The surface that this nanobody covered on SdhE, an FAD assembly factor from Mucispirillum, was made up of helices, their neighbouring loops and a strand at the end of the chain. All structures here were computed, and each swap's effect on binding was likewise calculated rather than measured.

Target sequence: MSENPLYKKAYFQCARRAILENEVLMKKFIAEKVKDSYSDEKLIRLNELLTKMYDNDMFDLIMGTKSAEDLKNLYDYEICREIEVYAKELQAKGEAVI

Starting nanobody: DVQLVESGGGLVQAGGSLGLSCAASGTIFNPAIMGWYRQAPGKQREMVATSISRNFRLYADSAKGRFTISRDNAKNTVYLQMNSLKPEDTAVYYCNYKYFVSGDDFAEYWGQGTQVTVSS

The predicted pose of the binder on its target:
Amino acid sequence: MSENPLYKKAYFQCARRAILENEVLMKKFIAEKVKDSYSDEKLIRLNELLTKMYDNDMFDLIMGTKSAEDLKNLYDYEICREIEVYAKELQAKGEAVI
Amino acid sequence: DVQLVESGGGLVQAGGSLGLSCAASGTIFNPAIMGWYRQAPGKQREMVATSISRNFRLYADSAKGRFTISRDNAKNTVYLQMNSLKPEDTAVYYCNYKYFVSGDDFAEYWGQGTQVTVSS
Repeated sequence: MSENPLYKKAYFQCARRAILENEVLMKKFIAEKVKDSYSDEKLIRLNELLTKMYDNDMFDLIMGTKSAEDLKNLYDYEICREIEVYAKELQAKGEAVI
Repeated sequence: DVQLVESGGGLVQAGGSLGLSCAASGTIFNPAIMGWYRQAPGKQREMVATSISRNFRLYADSAKGRFTISRDNAKNTVYLQMNSLKPEDTAVYYCNYKYFVSGDDFAEYWGQGTQVTVSS
């Protein structure tokens, strides 16, 4: 289950973010929305996104100061939209535990 | 550029409460991430609570339900209310301030720390 090397790679790439807040929130996204849900093809796209995406853009997406639509010419739209929706769900709660 | 001044630390008995504050001054950036970390002797510095924005907060599992971070952007100040303190909360508590410059580049600042000691 957690043995998929593509999933493990994505999780590892989240650990390499420039700031802790991106690392923590992306690890939560990976664990809650990606694990056992993404196909191998979509995991490849996710890993490509995690390689390409600058942390300022990632943070702005999580904060809601940029939308997936704003970033569509730079990054995978479908996956950025899923991150955006997830972040809005967390923000509606006001807090998260790590 | 950015100076951080923590206050509110001290000695308190187990079960007690303390409030920490950290005021940022100098060249202030918005949006900025402000938070509290702590380091006990012989341990790594760990995140306790972070205010990602005025409406979004992160807590370490050890802090949930006992500590509350809040933020006053007009004063560029972050607060940590610590309730139900335990001896294992004994540490130097550090204020952290960071913001993105561009891409993956960010600036990060730390306060000098304030000692919190919880006696049994």

Numbering runs sequentially along each chain, without an antibody scheme. Each candidate was built from and compared with the best design so far, called the reference.

The first candidate had tyrosine in place of Phe56 and phenylalanine in place of Tyr59, both in CDR2. Phe56 had rested against target Leu25, Leu90, Gln91 and Glu95, while Tyr59 touched Glu95 and paired its backbone with Ala96 and Ile98. Predicted affinity was much lower. No reliable binding arrangement emerged, and the two swaps' effects could not be separated.

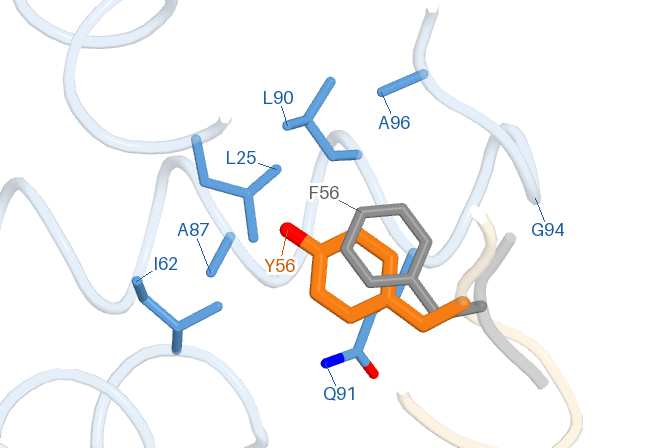
Tyrosine (orange) in place of binder Phe56 (gray), with target residues including Leu25, Leu90 and Gln91 in blue. Each close-up shows one of several predicted models, with close polar atoms joined by dashes; the discussion ignores those that don't recur across predictions.

Next, tyrosine in place of Phe56 was tried alone at that same patch. It was predicted to weaken binding greatly. The model again failed to place the nanobody convincingly, perhaps because the added hydroxyl was costly to bury beside the target's leucines.

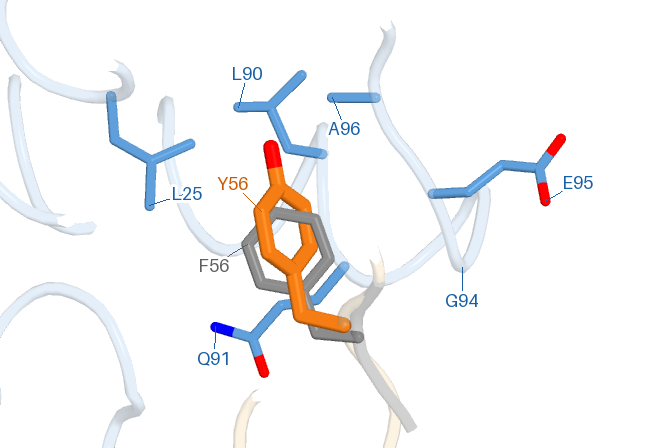
Tyrosine in place of Phe56, overlaid on the reference complex near target Leu25, Leu90 and Glu95.

Another candidate combined tryptophan in place of Tyr59, beside the target's strand, with histidine in place of Lys98, a CDR3 residue that had touched target Ile19 and formed a salt bridge with Glu21. The pair was predicted to be very harmful, and its docking was uncertain. Histidine, shorter and mostly neutral, would probably lose the salt bridge, although tryptophan's bulk could also have been responsible.

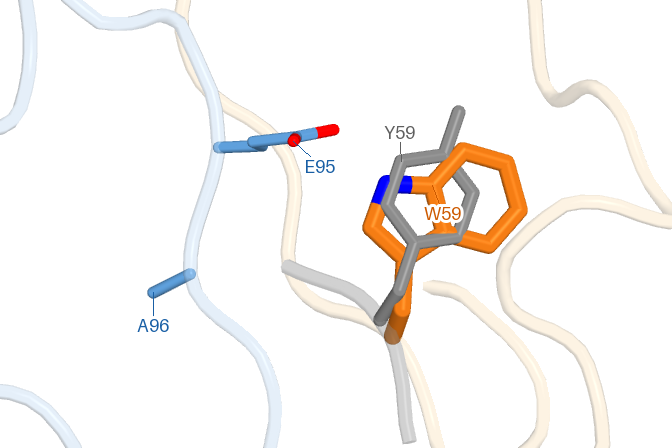
Tryptophan in place of Tyr59, beside target Glu95 and Ala96.

In CDR1, tyrosine went in place of Ile33, which had leaned on target Glu21 and Phe59. Predicted affinity fell sharply. There was no trustworthy complex to inspect, but the ring may have been too large for the space.

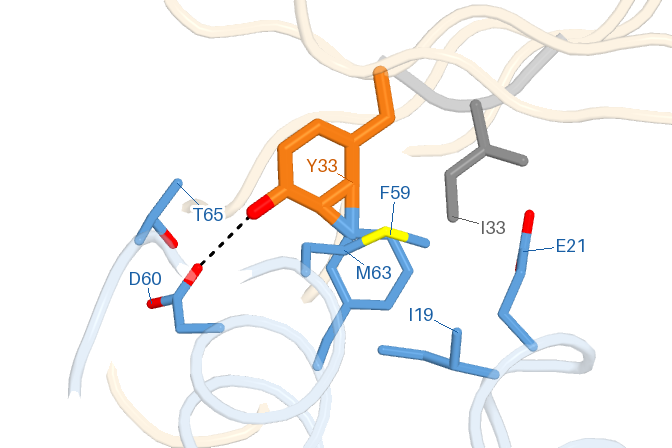
Tyrosine in place of Ile33, near target Ile19, Glu21, Phe59 and Met63.

Then came glutamate in place of Arg54 in CDR2, with arginine in place of Gly103 in CDR3. Arg54 had made no lasting contact, and Gly103 had shared a backbone hydrogen bond with target Asn56. The swaps were predicted to strengthen binding, and both entered the reference. Arg103 kept that bond and also reached target Tyr54, while Glu54 found no consistent partner. Either swap could have supplied the gain.

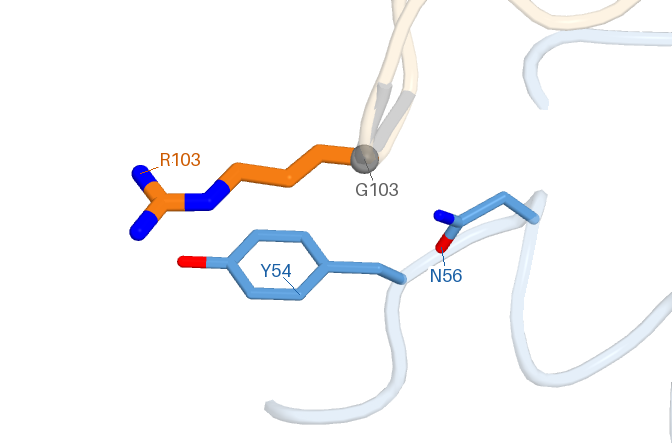
Arginine in place of Gly103, beside target Tyr54 and Asn56.

Glycine in place of Arg103 then removed the side chain lying against target Tyr54. This was predicted to be harmless, and the reference kept arginine. The backbone bond to target Asn56 survived without the Tyr54 contact. That pointed to binder Glu54 as the source of the earlier gain, possibly through longer-range electrostatics, since direct contacts did not explain it.

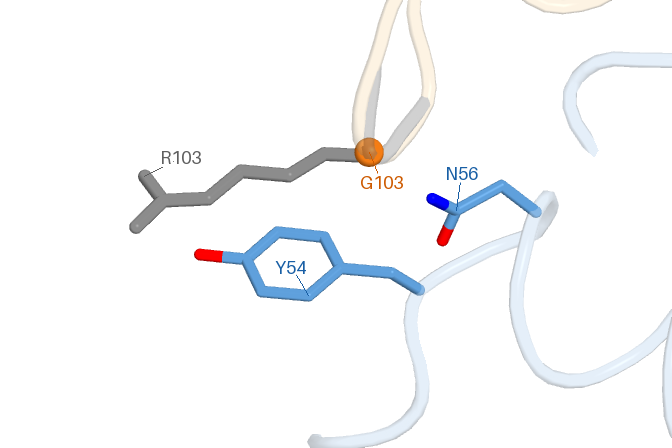
Glycine in place of Arg103, beside target Tyr54 and Asn56.

The same glycine swap was next paired with threonine in place of Ile52, a CDR2 residue nestled against target Glu21, Phe59 and Met63. Predicted affinity was lower. Thr52 no longer reached Glu21, and the surroundings shifted: binder Thr50 gained a hydrogen bond to Glu21, but binder Phe56 and Leu58 left target Leu25, and framework Tyr37 left target Leu20. As glycine alone had been neutral, the smaller, polar threonine was the likely cause.

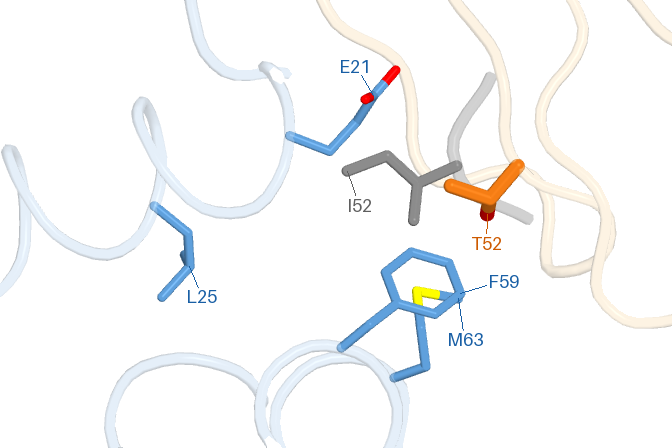
Threonine in place of Ile52, among target Glu21, Leu25, Phe59 and Met63.

A CDR3 candidate carried leucine in place of Asp104 and tyrosine in place of Phe106. Asp104 had touched target Tyr54 and hydrogen-bonded to the backbone of Asp55, despite their like charges, while Phe106 covered target Ala18 and Ile19. Together the swaps were predicted to be harmful. Leu104 kept only the Tyr54 contact, whereas Tyr106 retained both partners and added a hydrogen bond to Ala18's backbone. Losing the aspartate's bond may have outweighed the relief from repulsion, but neither swap was tested alone.

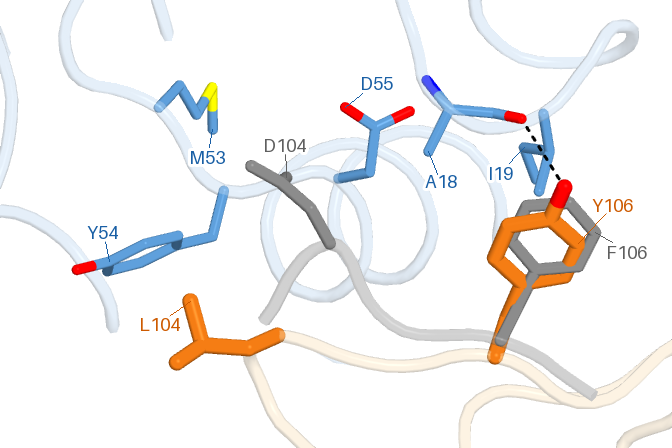
Leucine in place of Asp104 and tyrosine in place of Phe106, near target Ala18, Ile19, Tyr54 and Asp55.

Threonine in place of Ile52 was also tried by itself, facing target Glu21, Phe59 and Met63. It was predicted to weaken binding. The Glu21 contact disappeared again, binder Phe56 moved from target Leu90 and Glu95 toward Ile62 and Met63, and binder Arg57 traded its backbone pairing with target Gly94 for a bond to Gln91. Nonpolar bulk at position 52 seemed to help seat the rest of CDR2.

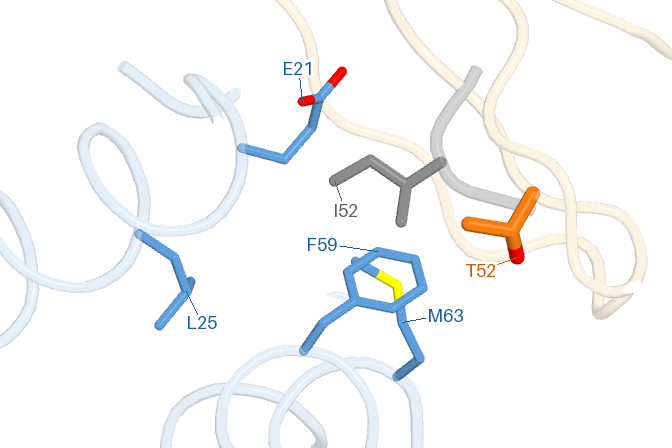
Threonine in place of Ile52 as a single swap, with target Glu21, Leu25, Phe59 and Met63.

Leucine in place of Ile52 presented a different shape to the same three target residues. Predicted affinity was higher, and this candidate became the reference. Leu52 kept all of isoleucine's partners, and binder Phe56 now touched target Met63 as well. Moving the branch point away from the backbone probably let the same hydrophobic volume fit more comfortably.

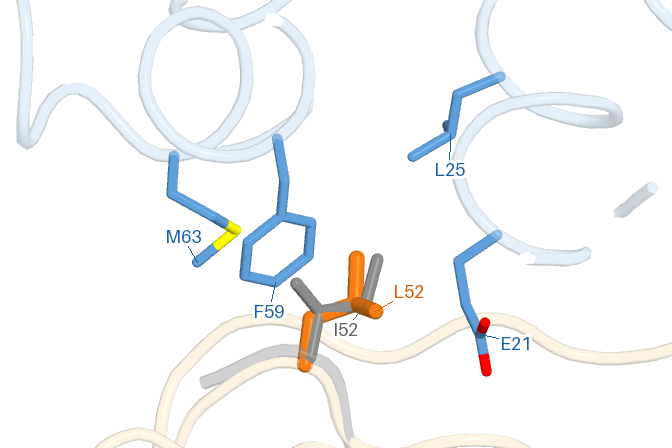
Leucine in place of Ile52, among target Glu21, Leu25, Phe59 and Met63.

Further along CDR2, tyrosine went in place of Arg57 and glutamine in place of Leu58. Arg57 had hydrogen-bonded to the target backbone at Gly94 and Ala96 and touched Glu95, while Leu58 lay against target Glu21, Leu25 and Ile98. The combination was predicted to be severely harmful. No dependable binding geometry was found. A polar amide may have suited the greasy patch poorly, or the tyrosine may have disturbed the strand pairing.

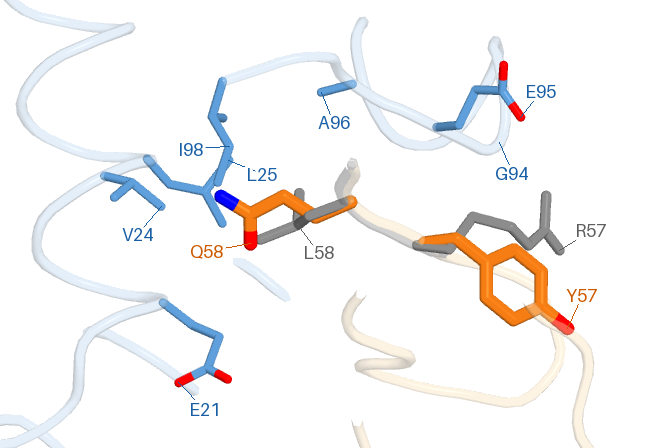
Tyrosine in place of Arg57 and glutamine in place of Leu58, overlaid on the reference complex near target Leu25, Gly94, Ala96 and Ile98.

Arginine in place of Leu58, at that same patch, was then combined with serine in place of Asp104, the neighbour of target Tyr54 and Asp55. Predicted affinity dropped steeply, and the nanobody's position was left in doubt. Both candidates with a polar residue at 58 had fared badly, suggesting a need for hydrophobic packing there, though each carried a second swap.

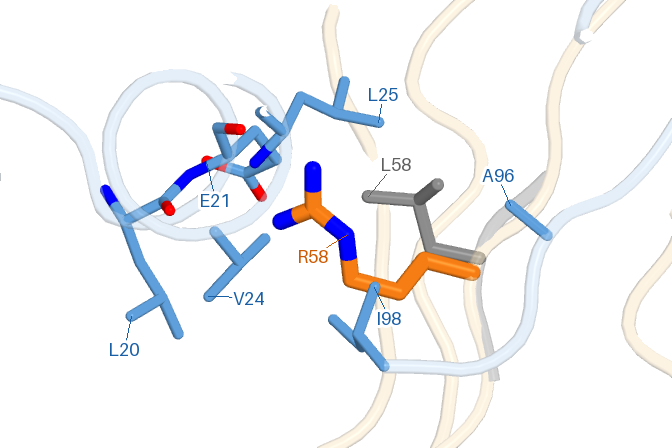
Arginine in place of Leu58, overlaid on the reference complex near target Glu21, Val24, Leu25 and Ile98.

The following candidate had isoleucine in place of Ser53 and glycine in place of Arg103. Ser53, in CDR2, had only grazed target Met63, and Arg103 had contacted target Tyr54 and Asn56. This was predicted to weaken binding. Ile53 made fuller contact with Met63 and Gly103 kept its backbone bond, but binder Arg57 lost a hydrogen bond to target Gly94. Given glycine's earlier neutrality, the extra bulk at 53 may have nudged CDR2 out of place.

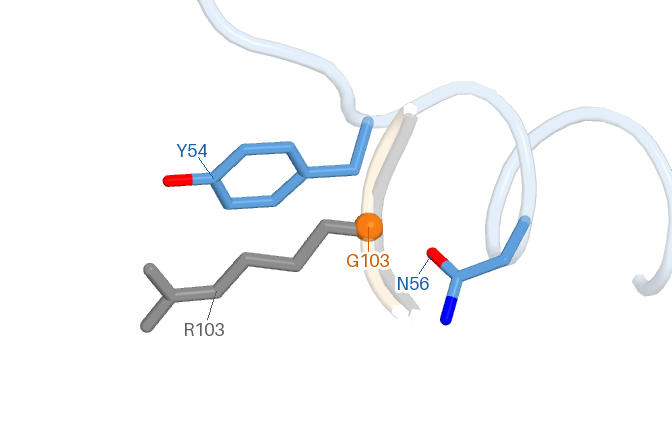
Glycine in place of Arg103 in this double swap, with target Tyr54 and Asn56.

Histidine in place of Thr50 changed a CDR2 residue that sat against target Glu21. The swap was predicted to be highly harmful. His50 gained a hydrogen bond to Glu21, yet binder Phe56 lost touch with target Gly94 and Glu95, and binder Leu58 with target Ile98. The larger ring plausibly levered these side chains off the target's strand, costing more than the bond repaid.

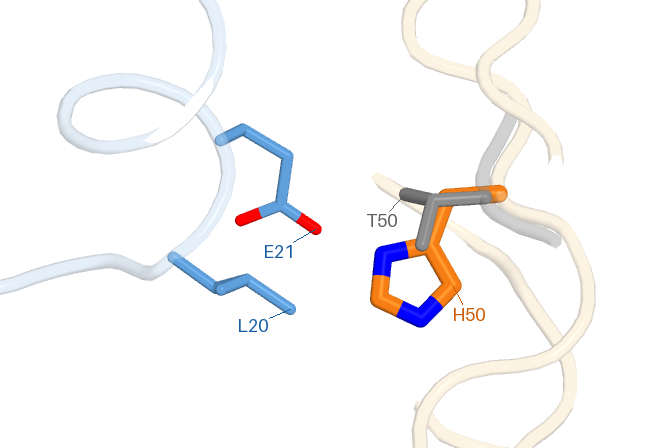
Histidine in place of Thr50, beside target Leu20 and Glu21.

Glycine in place of Arg103, next to target Tyr54 and Asn56, was then tried alone on the Leu52 reference. Predicted affinity was essentially unchanged, and arginine stayed. Only the backbone bond to Asn56 remained, again suggesting that this side chain contributed little.

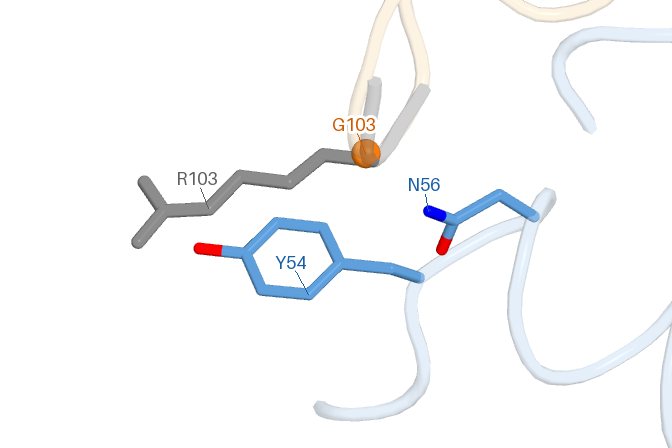
Glycine in place of Arg103 as a single swap, near target Tyr54 and Asn56.

Valine in place of Leu52 shortened the side chain facing target Glu21, Phe59 and Met63. It was predicted to be harmful. Val52 still touched all three, and binder Phe56 picked up target Ala96. Like threonine, valine probably filled the space less completely than isoleucine or leucine.

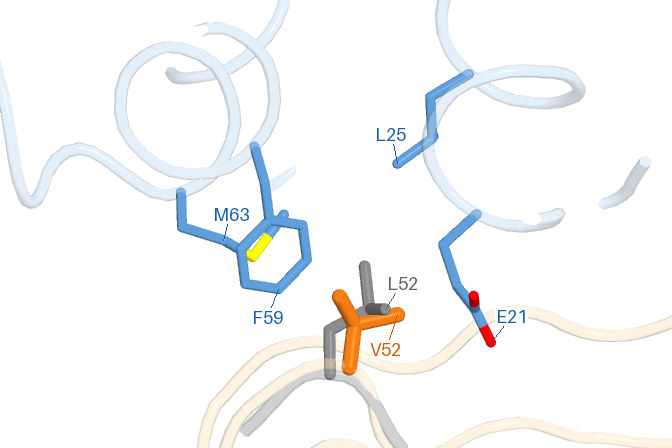
Valine in place of Leu52, among target Glu21, Leu25, Phe59 and Met63.

Valine in place of Ile33 took one carbon from the CDR1 residue resting on target Glu21 and Phe59. Predicted affinity was far lower. Both contacts persisted, and only binder Phe56's contact with target Gly94 vanished, which hardly explained so large a loss. Taken with the tyrosine result, it suggested a narrow tolerance for size at position 33.

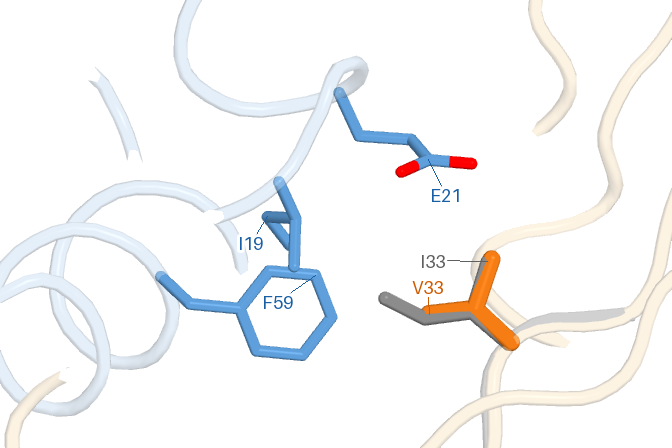
Valine in place of Ile33, near target Ile19, Glu21 and Phe59.

The best design overall carried leucine in place of Ile52, glutamate in place of Arg54 and arginine in place of Gly103. Its interface was modelled confidently, and its predicted affinity was much higher than the starting nanobody's.

Final nanobody: DVQLVESGGGLVQAGGSLGLSCAASGTIFNPAIMGWYRQAPGKQREMVATSLSENFRLYADSAKGRFTISRDNAKNTVYLQMNSLKPEDTAVYYCNYKYFVSRDDFAEYWGQGTQVTVSS

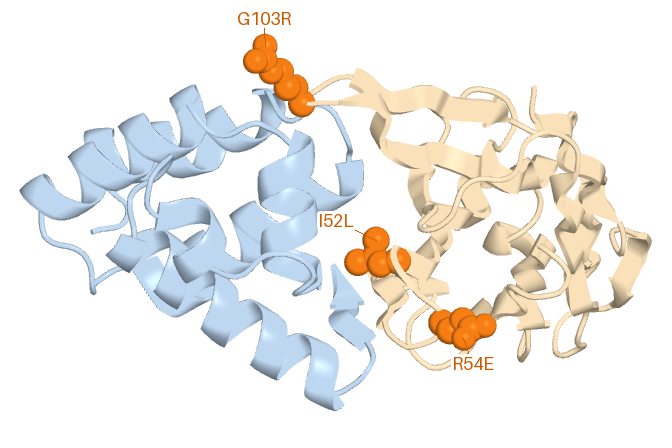
The final complex, with the target pale blue, the nanobody pale orange and the swapped side chains as orange spheres.

For this target, the predictions favored closely fitted hydrophobic side chains on the binder: isoleucine at 33 and leucine at 52 against target Glu21 and Phe59, phenylalanine at 56 against target Leu25 and Leu90, and probably leucine at 58. Around these, the favored design paired the backbone of Arg57 and Tyr59 with the target's strand, bridged Lys98 to target Glu21, covered target Ile19 with Phe100 and Phe106, and kept Asp104's hydrogen bond. Glutamate appeared preferable to arginine at 54, while 103 accepted glycine or arginine. The predictions argued against resizing 33, shrinking 52, adding a hydroxyl at 56 or putting histidine at 50, and, less certainly, against bulk at 53 or polarity at 58.